# Fitting a nanobody to an aromatic, arginine-rich face of VapC

A surface that mixes aromatic rings with arginines makes two demands of a binder. The rings offer nonpolar area to cover, while the charged groups need water or a polar partner. The site studied here, on ribonuclease VapC from the Bacteroidota/Chlorobiota group, poses both problems across neighbouring helices and loops.

The binder is a nanobody, numbered sequentially along its chain rather than by an antibody scheme. Every structure and outcome below is computed, and none is measured. Each variant is compared with the working design, the best one so far.

Target sequence: MIVVDTDVVSAFWIRGGRTSVARQARKRDGDWVVPPLWRSEFRSVLRQYLVGGYVSLGQALWFAEKAEADLRGRERATGTADVLRLVERTGHSAYDCEYVALAEAEGARLVTGDRTVARLFPTTAVLLEDFAAGG

Starting nanobody: QVQLQESGGGLVQAGGSLRLSCAASGSLDGLQEMDWDRQAPGKQRELVATISILGETDYADSVKGRFTISRDNAKNTVYLQMNSLKPEDTAVYYCNALVYYSADDEETYWGQGTQVTVSS

Co-folded model of the target and the binder:
Amino acid sequence: MIVVDTDVVSAFWIRGGRTSVARQARKRDGDWVVPPLWRSEFRSVLRQYLVGGYVSLGQALWFAEKAEADLRGRERATGTADVLRLVERTGHSAYDCEYVALAEAEGARLVTGDRTVARLFPTTAVLLEDFAAGG
Amino acid sequence: QVQLQESGGGLVQAGGSLRLSCAASGSLDGLQEMDWDRQAPGKQRELVATISILGETDYADSVKGRFTISRDNAKNTVYLQMNSLKPEDTAVYYCNALVYYSADDEETYWGQGTQVTVSS
């Protein structure tokens, strides 16, 4: 069981340069957990593709429906105190600290596309490429 | 399901150009990537060019700088512009599409192919 960030979810569902690595991560551990924040972040990703003319509304709705169905029952809230303790300790984004706090609460790794998060939280977070390779 | 129809093949002299088209129809919401492959007589099918749903492209080394893949999203059509053609480019060219249905369910669809013949 692992916590994944929205970059990992996006790479898995929307084919691009990191999709192969996201698929390898899914094969290694397919038990994915996310905070509810992931929904808004994923919609923001889809907004970029809609506005950029890469996908139709029908395709964007398809991506949202499939990702939400896949993660149904896998959203877990993290307490405000846990998030803000991480923010106080590191000064890092509350959004990213929500993912880290969830991983800590679950005793799980956070698989992230963000090199800064992996460096700031090295006992909890692992870079997507390193996790896919076995690390 | 997805259907693919290639067109634009034919006979051309070396150094010439052709433009292939592949029109996709059917259930395309899960479309992820469209590719051009080719197969010369007695040889294995090989990848020529790819284009993802986000417009990212890649090419086989043998065609880099000569071939360009592009997509018209409104028409669900992918093109292969083939310039500086060589006799070695002679093959049946196949369009294919990768389509997702779920996290664990994907399918690749193939067209019937279009013949390209490059004479010296």

Initially, the binder's CDR1 loop meets the target's Arg15 and Trp62, CDR2 covers a patch including Ile14, Tyr49, Val55 and Phe63, and CDR3 reaches Phe12, Trp13, Arg23 and Trp62.

## 1. What does isoleucine do at position 101?

With isoleucine in place of Tyr101 in CDR3, predicted binding is improved. Both side chains only graze the target's Trp62 and Lys66, and the binder's Glu106 loses its salt bridge to Arg23, so the contacts do not explain the gain. This variant becomes the working design.

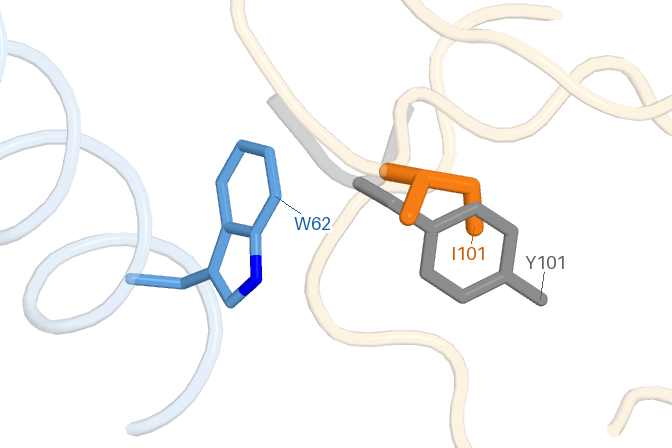
Isoleucine in place of Tyr101 near Trp62, with the old side chain gray, the new one orange and target residues blue. Throughout, dashed lines are the polar contacts of just the one model drawn; some don't hold up in repeat predictions, and the text doesn't count them.

## 2. How do changes at 99 and 106 fare together?

Leucine in place of Val99 and tyrosine in place of Glu106, both in CDR3, are predicted to be beneficial. Neither position holds a lasting target contact before or after, and the binder's Leu98 stops resting on Arg15. An effect on loop shape is possible, but neither substitution can be singled out. Both are carried forward.

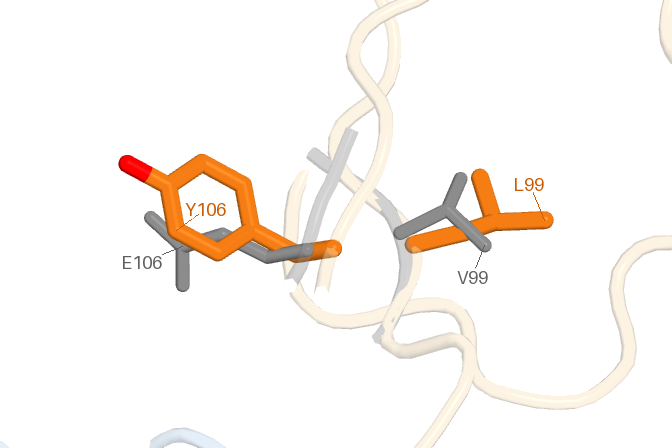
Leucine in place of Val99 and tyrosine in place of Glu106, with no target residue close enough to draw.

## 3. What about asparagine at 30 and leucine at 53?

Asparagine in place of Gly30 in CDR1, with leucine in place of Ile53 in CDR2, sharply reduces predicted binding. In the working design, Gly30 skims the target's Trp62 and Phe63, while Ile53 sits against Val55 and Phe63. The variant has no reliable placement, so its contacts cannot be read.

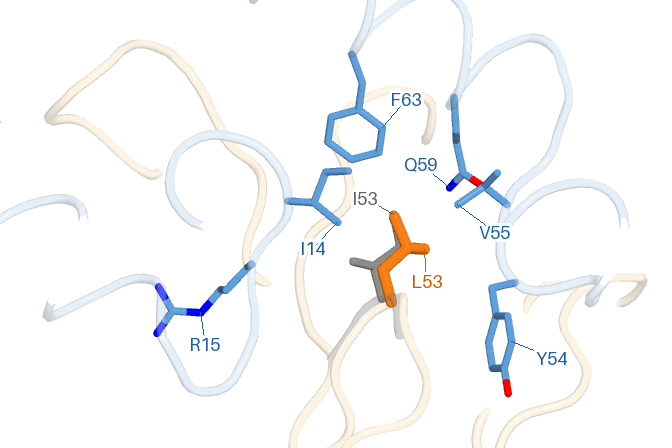
Leucine in place of Ile53, with the target's Ile14, Arg15, Tyr54, Val55, Gln59 and Phe63.

## 4. And alanine at 30 with proline at 53?

Alanine in place of Gly30 and proline in place of Ile53 are predicted to be strongly deleterious. Again, the binding arrangement is uncertain. Alanine adds only a methyl group, but both substitutions restrict the backbone, and either could disturb the approach to the target's Phe63.

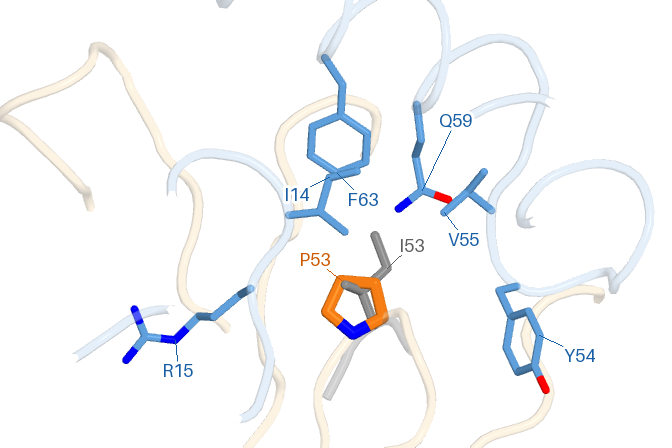
Proline in place of Ile53, with the target's Ile14, Arg15, Tyr54, Val55, Gln59 and Phe63.

## 5. Does side-chain size matter at 54?

Predicted binding is reduced by alanine in place of Leu54 in CDR2. Leucine spans the target's Ile14, Tyr49 and Tyr54, whereas alanine reaches only Tyr49. The binder's Ile53 picks up Ile14 and Arg15, and its Ser52 hydrogen-bonds to the Arg15 backbone, but these apparently cannot replace the lost nonpolar coverage.

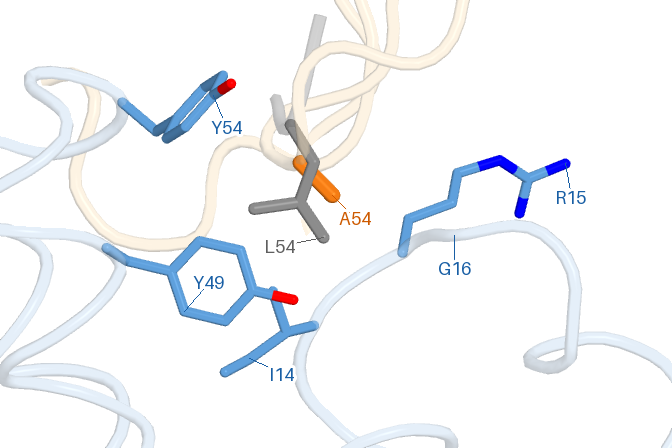
Alanine in place of Leu54, with the target's Ile14, Arg15, Gly16, Tyr49 and Tyr54.

## 6. What if serine at 29 accompanies that alanine?

Serine in place of Asp29 in CDR1, plus alanine in place of Leu54, also reduces predicted binding. Serine touches the target's Trp62 as aspartate does, and CDR2 shifts its contacts just as in the previous variant. The shortened side chain at 54 is probably enough to account for the loss.

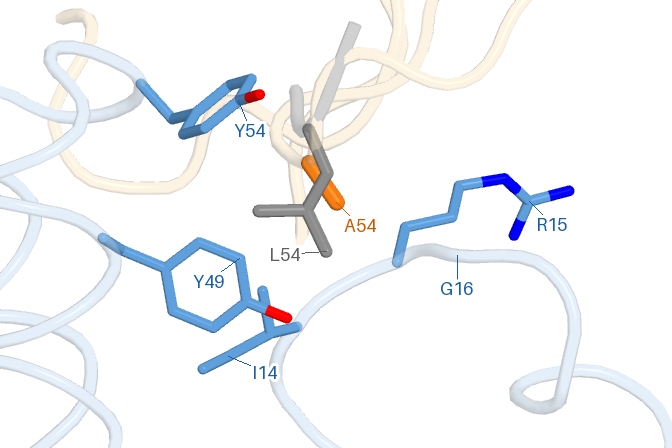
Alanine in place of Leu54 in the double variant, with the target's Ile14, Arg15, Gly16, Tyr49 and Tyr54.

## 7. How do arginine at 31 and valine at 53 compare?

With arginine in place of Leu31 in CDR1 and valine in place of Ile53, predicted binding is greatly reduced. Leu31 only brushes the target's Gln59 and Phe63, and the variant finds no dependable orientation. Added positive charge or thinner packing against the target's Val55 and Phe63 could be responsible.

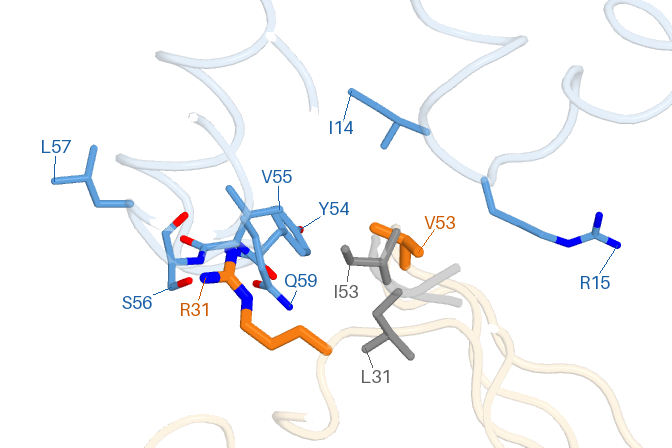
Valine in place of Ile53 and arginine in place of Leu31, laid onto the earlier design's pose near the target's Val55, Leu57 and Gln59.

## 8. What do glutamate at 98 and methionine at 100 do?

Glutamate in place of Leu98 and methionine in place of Tyr100, both in CDR3, improve predicted binding. Leu98 has no stable contact, but glutamate forms a salt bridge with the target's Arg23. Tyr100 hydrogen-bonds to Arg23 and lies against it and Trp62, whereas flexible methionine nestles among Phe12, Trp13 and Trp62.

Arg23 loses a hydrogen bond from the backbone of the binder's Ala103, but gains others from Gln32 and Tyr106. The pair seems to divide the work, giving the arginine an acid and the rings a nonpolar partner, though the individual contributions are unknown. Both join the working design.

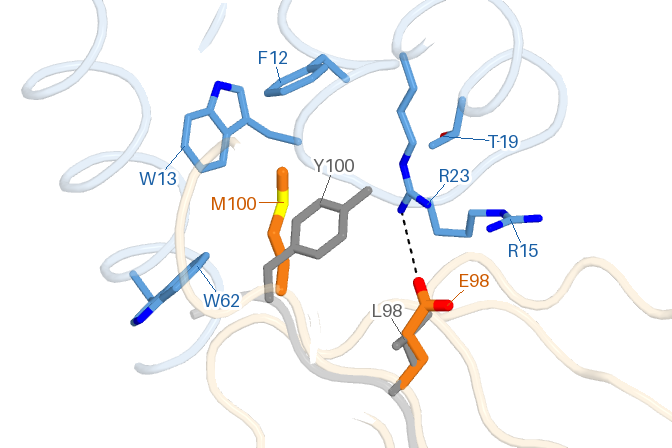
Methionine in place of Tyr100 and glutamate in place of Leu98, with the target's Phe12, Trp13, Arg15, Thr19, Arg23 and Trp62.

## 9. What follows from arginine at 30 and leucine at 102?

Arginine in place of Gly30, with leucine in place of Ser102 in CDR3, is predicted to be highly deleterious. Arginine lies against the target's Trp62, while leucine loses serine's faint contact with Trp13. Despite some new packing elsewhere, the binder's Gln32 and Glu98 release Arg23 and Met100 leaves Phe12, suggesting a shifted interface.

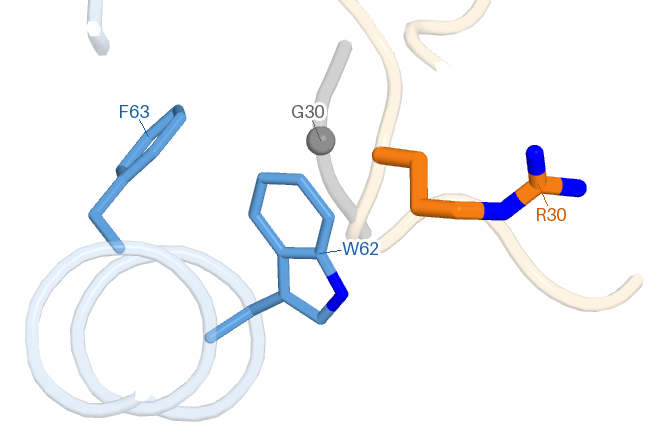
Arginine in place of Gly30, beside the target's Trp62 and Phe63.

## 10. What about phenylalanine at 31 with asparagine at 104?

Predicted binding is essentially unchanged with phenylalanine in place of Leu31 and asparagine in place of Asp104 in CDR3. The ring, like leucine, hardly reaches the target's Gln59 and Phe63. Asparagine drops a marginal contact with Arg26, and the binder's Glu33 settles against Arg15. Both positions look peripheral, and neither substitution is kept.

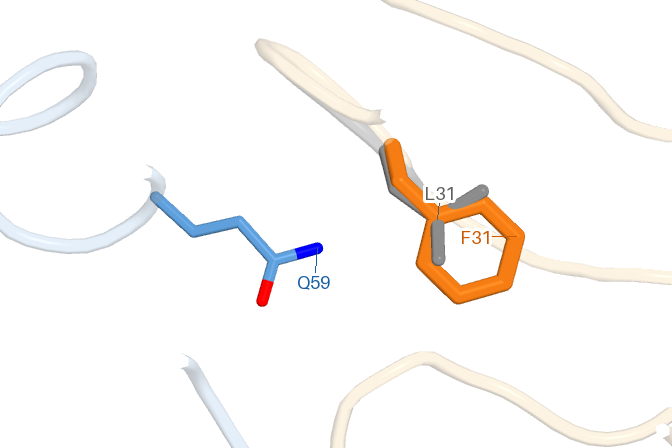
Phenylalanine in place of Leu31, near the target's Gln59.

## 11. How do leucine at 29 and methionine at 54 fare?

Leucine in place of Asp29 and methionine in place of Leu54 reduce predicted binding. Leucine adds the target's Gly58 and Gln59 to the existing Trp62 contact, and methionine retains Ile14, Tyr49 and Tyr54. The contacts offer no explanation, a reminder that touching more of the target need not help.

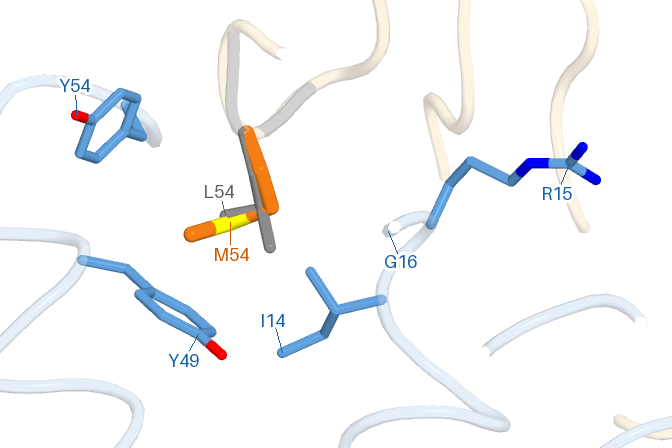
Methionine in place of Leu54, with the target's Ile14, Arg15, Gly16, Tyr49 and Tyr54.

## 12. What does methionine alone do at 30?

Methionine in place of Gly30 greatly reduces predicted binding. It rests on the target's Trp62, several neighbouring contacts rearrange, and the binder's Gln32 loses its hydrogen bond to Arg23. This variant isolates position 30, and every replacement so far accompanies a large loss. The loop may need glycine's backbone freedom, or have little room beside Trp62 and Phe63.

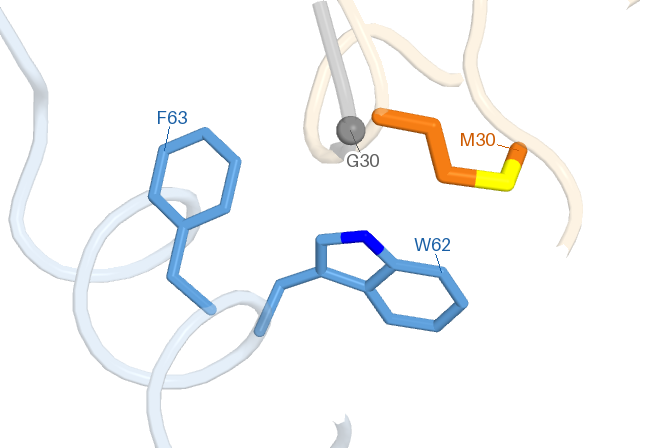
Methionine in place of Gly30, beside the target's Trp62 and Phe63.

## 13. What does phenylalanine alone do at 31?

On its own, phenylalanine in place of Leu31 is predicted to be neutral. It stays at the fringe of the target's Gln59 and Phe63, where the larger ring apparently finds nothing more to cover. Leucine remains.

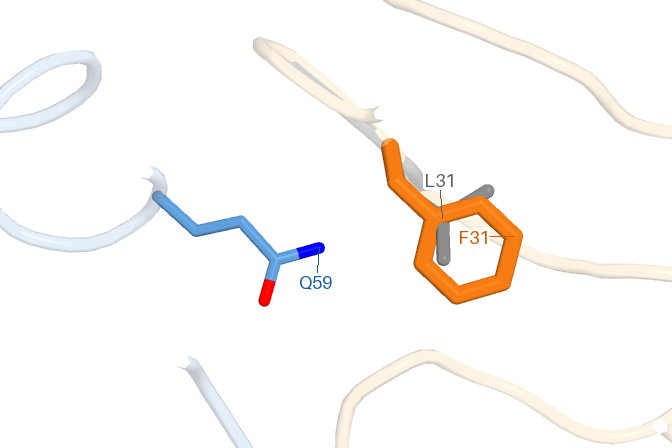
Phenylalanine in place of Leu31 as a single substitution, near the target's Gln59.

## 14. What happens when 106 returns to glutamate?

Glutamate in place of Tyr106 leaves predicted binding about the same. Tyrosine lies along the target's Arg23 and hydrogen-bonds to it, while glutamate forms salt bridges with Arg15 and Arg23. The binder's Glu98 switches from Arg23 to Arg15. The two arrangements seem to serve the arginines comparably, and tyrosine stays.

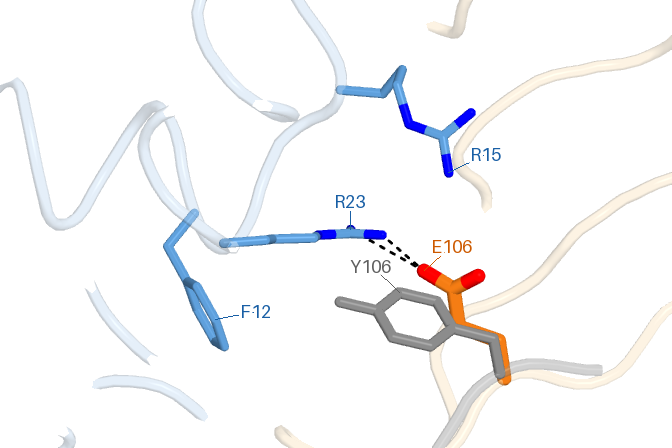
Glutamate in place of Tyr106, with the target's Phe12, Arg15 and Arg23.

## 15. How do acids fare at 54 and 103?

Glutamate in place of Leu54, with aspartate in place of Ala103 in CDR3, is predicted to be strongly deleterious. Glutamate hydrogen-bonds to the target's Tyr49 but abandons Ile14 and Tyr54. Aspartate keeps alanine's contacts with Phe12 and Trp13 and pairs with Arg26, yet approaches the like-charged Asp70.

The binder's Gln32 and Glu98 also lose Arg23. Either acid may pay too much for shedding water on a nonpolar patch.

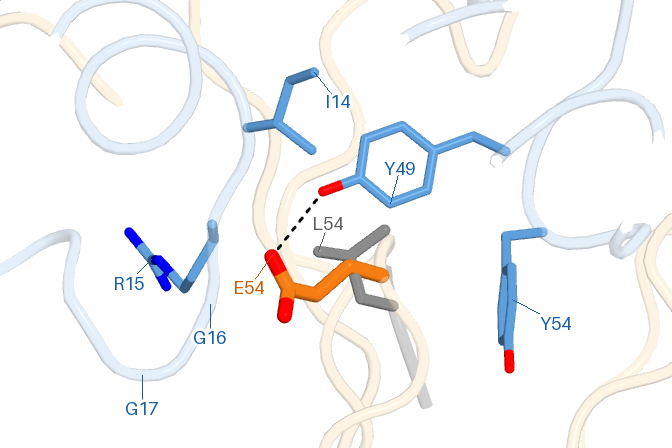
Glutamate in place of Leu54, with the target's Ile14, Arg15, Gly16, Gly17, Tyr49 and Tyr54.

## 16. Does charge matter at 29?

With asparagine in place of Asp29, predicted binding is effectively unchanged. The similarly sized amide keeps the contact with the target's Trp62, suggesting that the negative charge contributes little. Aspartate is retained.

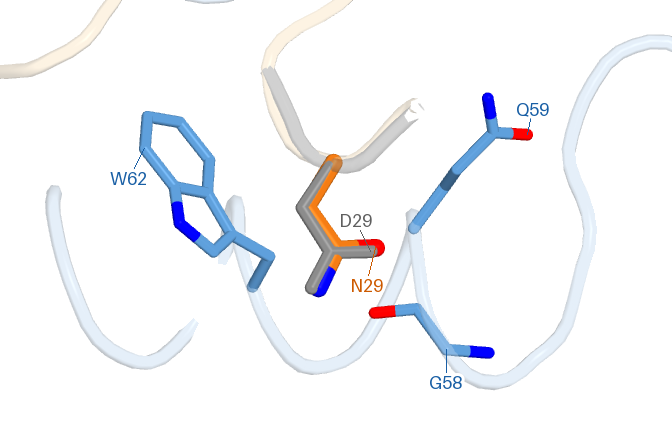
Asparagine in place of Asp29, with the target's Gly58, Gln59 and Trp62.

## 17. What does serine do at 55?

Serine in place of Gly55 in CDR2 is predicted to be neutral. It turns a glancing contact with the target's Tyr54 into closer packing, without evident benefit. This glycine, unlike the binder's Gly30, seems to tolerate a small side chain, but the substitution is not adopted.

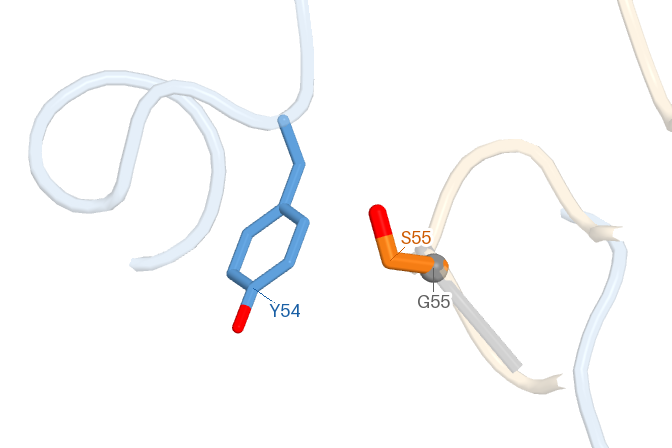
Serine in place of Gly55, beside the target's Tyr54.

## 18. What about glutamine at 29 and glutamate at 53?

Predicted binding is sharply reduced by glutamine in place of Asp29 and glutamate in place of Ile53. Glutamine still meets the target's Trp62. Glutamate keeps Val55 and hydrogen-bonds to Gln59, but loses isoleucine's packing on Arg15 and Phe63, even as neighbouring CDR2 residues engage Arg15. Charge on this nonpolar patch is the likelier cause, though the pair does not prove it.

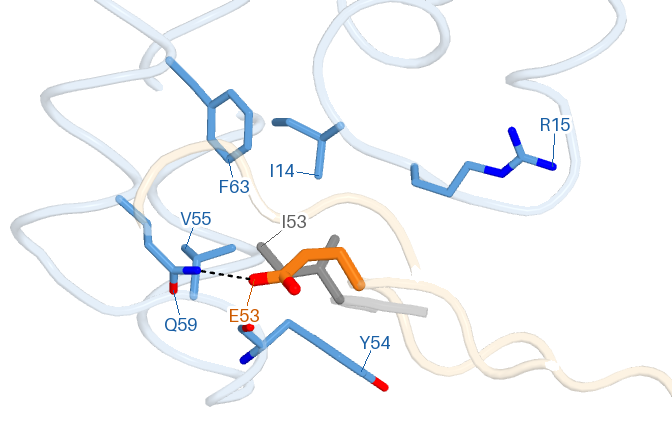
Glutamate in place of Ile53, with the target's Ile14, Arg15, Tyr54, Val55, Gln59 and Phe63.

## The final design

The best design is variant 8, whose predicted binding is greatly improved over the start, with a confidently modelled interface. All its substitutions lie in CDR3, which now carries Glu98, Leu99, Met100, Ile101 and Tyr106.

Final nanobody: QVQLQESGGGLVQAGGSLRLSCAASGSLDGLQEMDWDRQAPGKQRELVATISILGETDYADSVKGRFTISRDNAKNTVYLQMNSLKPEDTAVYYCNAELMISADDYETYWGQGTQVTVSS

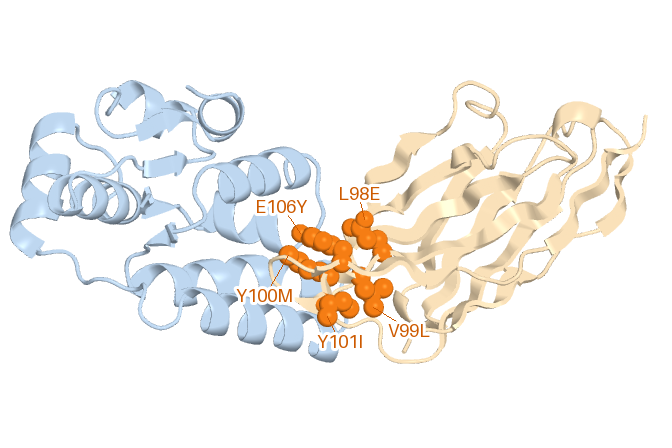
The final complex, with the target pale blue, the binder pale orange and side chains that differ from the start as orange spheres.

## What this target wants from a binder

The predictions favor nonpolar side chains on the target's nonpolar patches. In CDR2, Leu54 covers Ile14, Tyr49 and Tyr54, while Ile53 covers Val55 and Phe63. In CDR3, Met100 and Ala103 meet Phe12 and Trp13, with the methionine also reaching Trp62. The evidence for positions 53, 100 and 103 comes only from paired substitutions.

Around the target's Arg23, they favor polar or acidic partners: Gln32, Glu98, and either tyrosine or glutamate at 106. The binder's Gln32, Glu56 and framework residues Arg71 and Asn73 also hydrogen-bond to the target's backbone, though none is varied here. Positions 29, 31 and 55 each accept some change without gain.

Above all, the predictions favor keeping the binder's Gly30. They also argue against shrinking Leu54 and, less directly, against replacing Ile53 or putting acids at 54 and 103, even where a new hydrogen bond or salt bridge is on offer.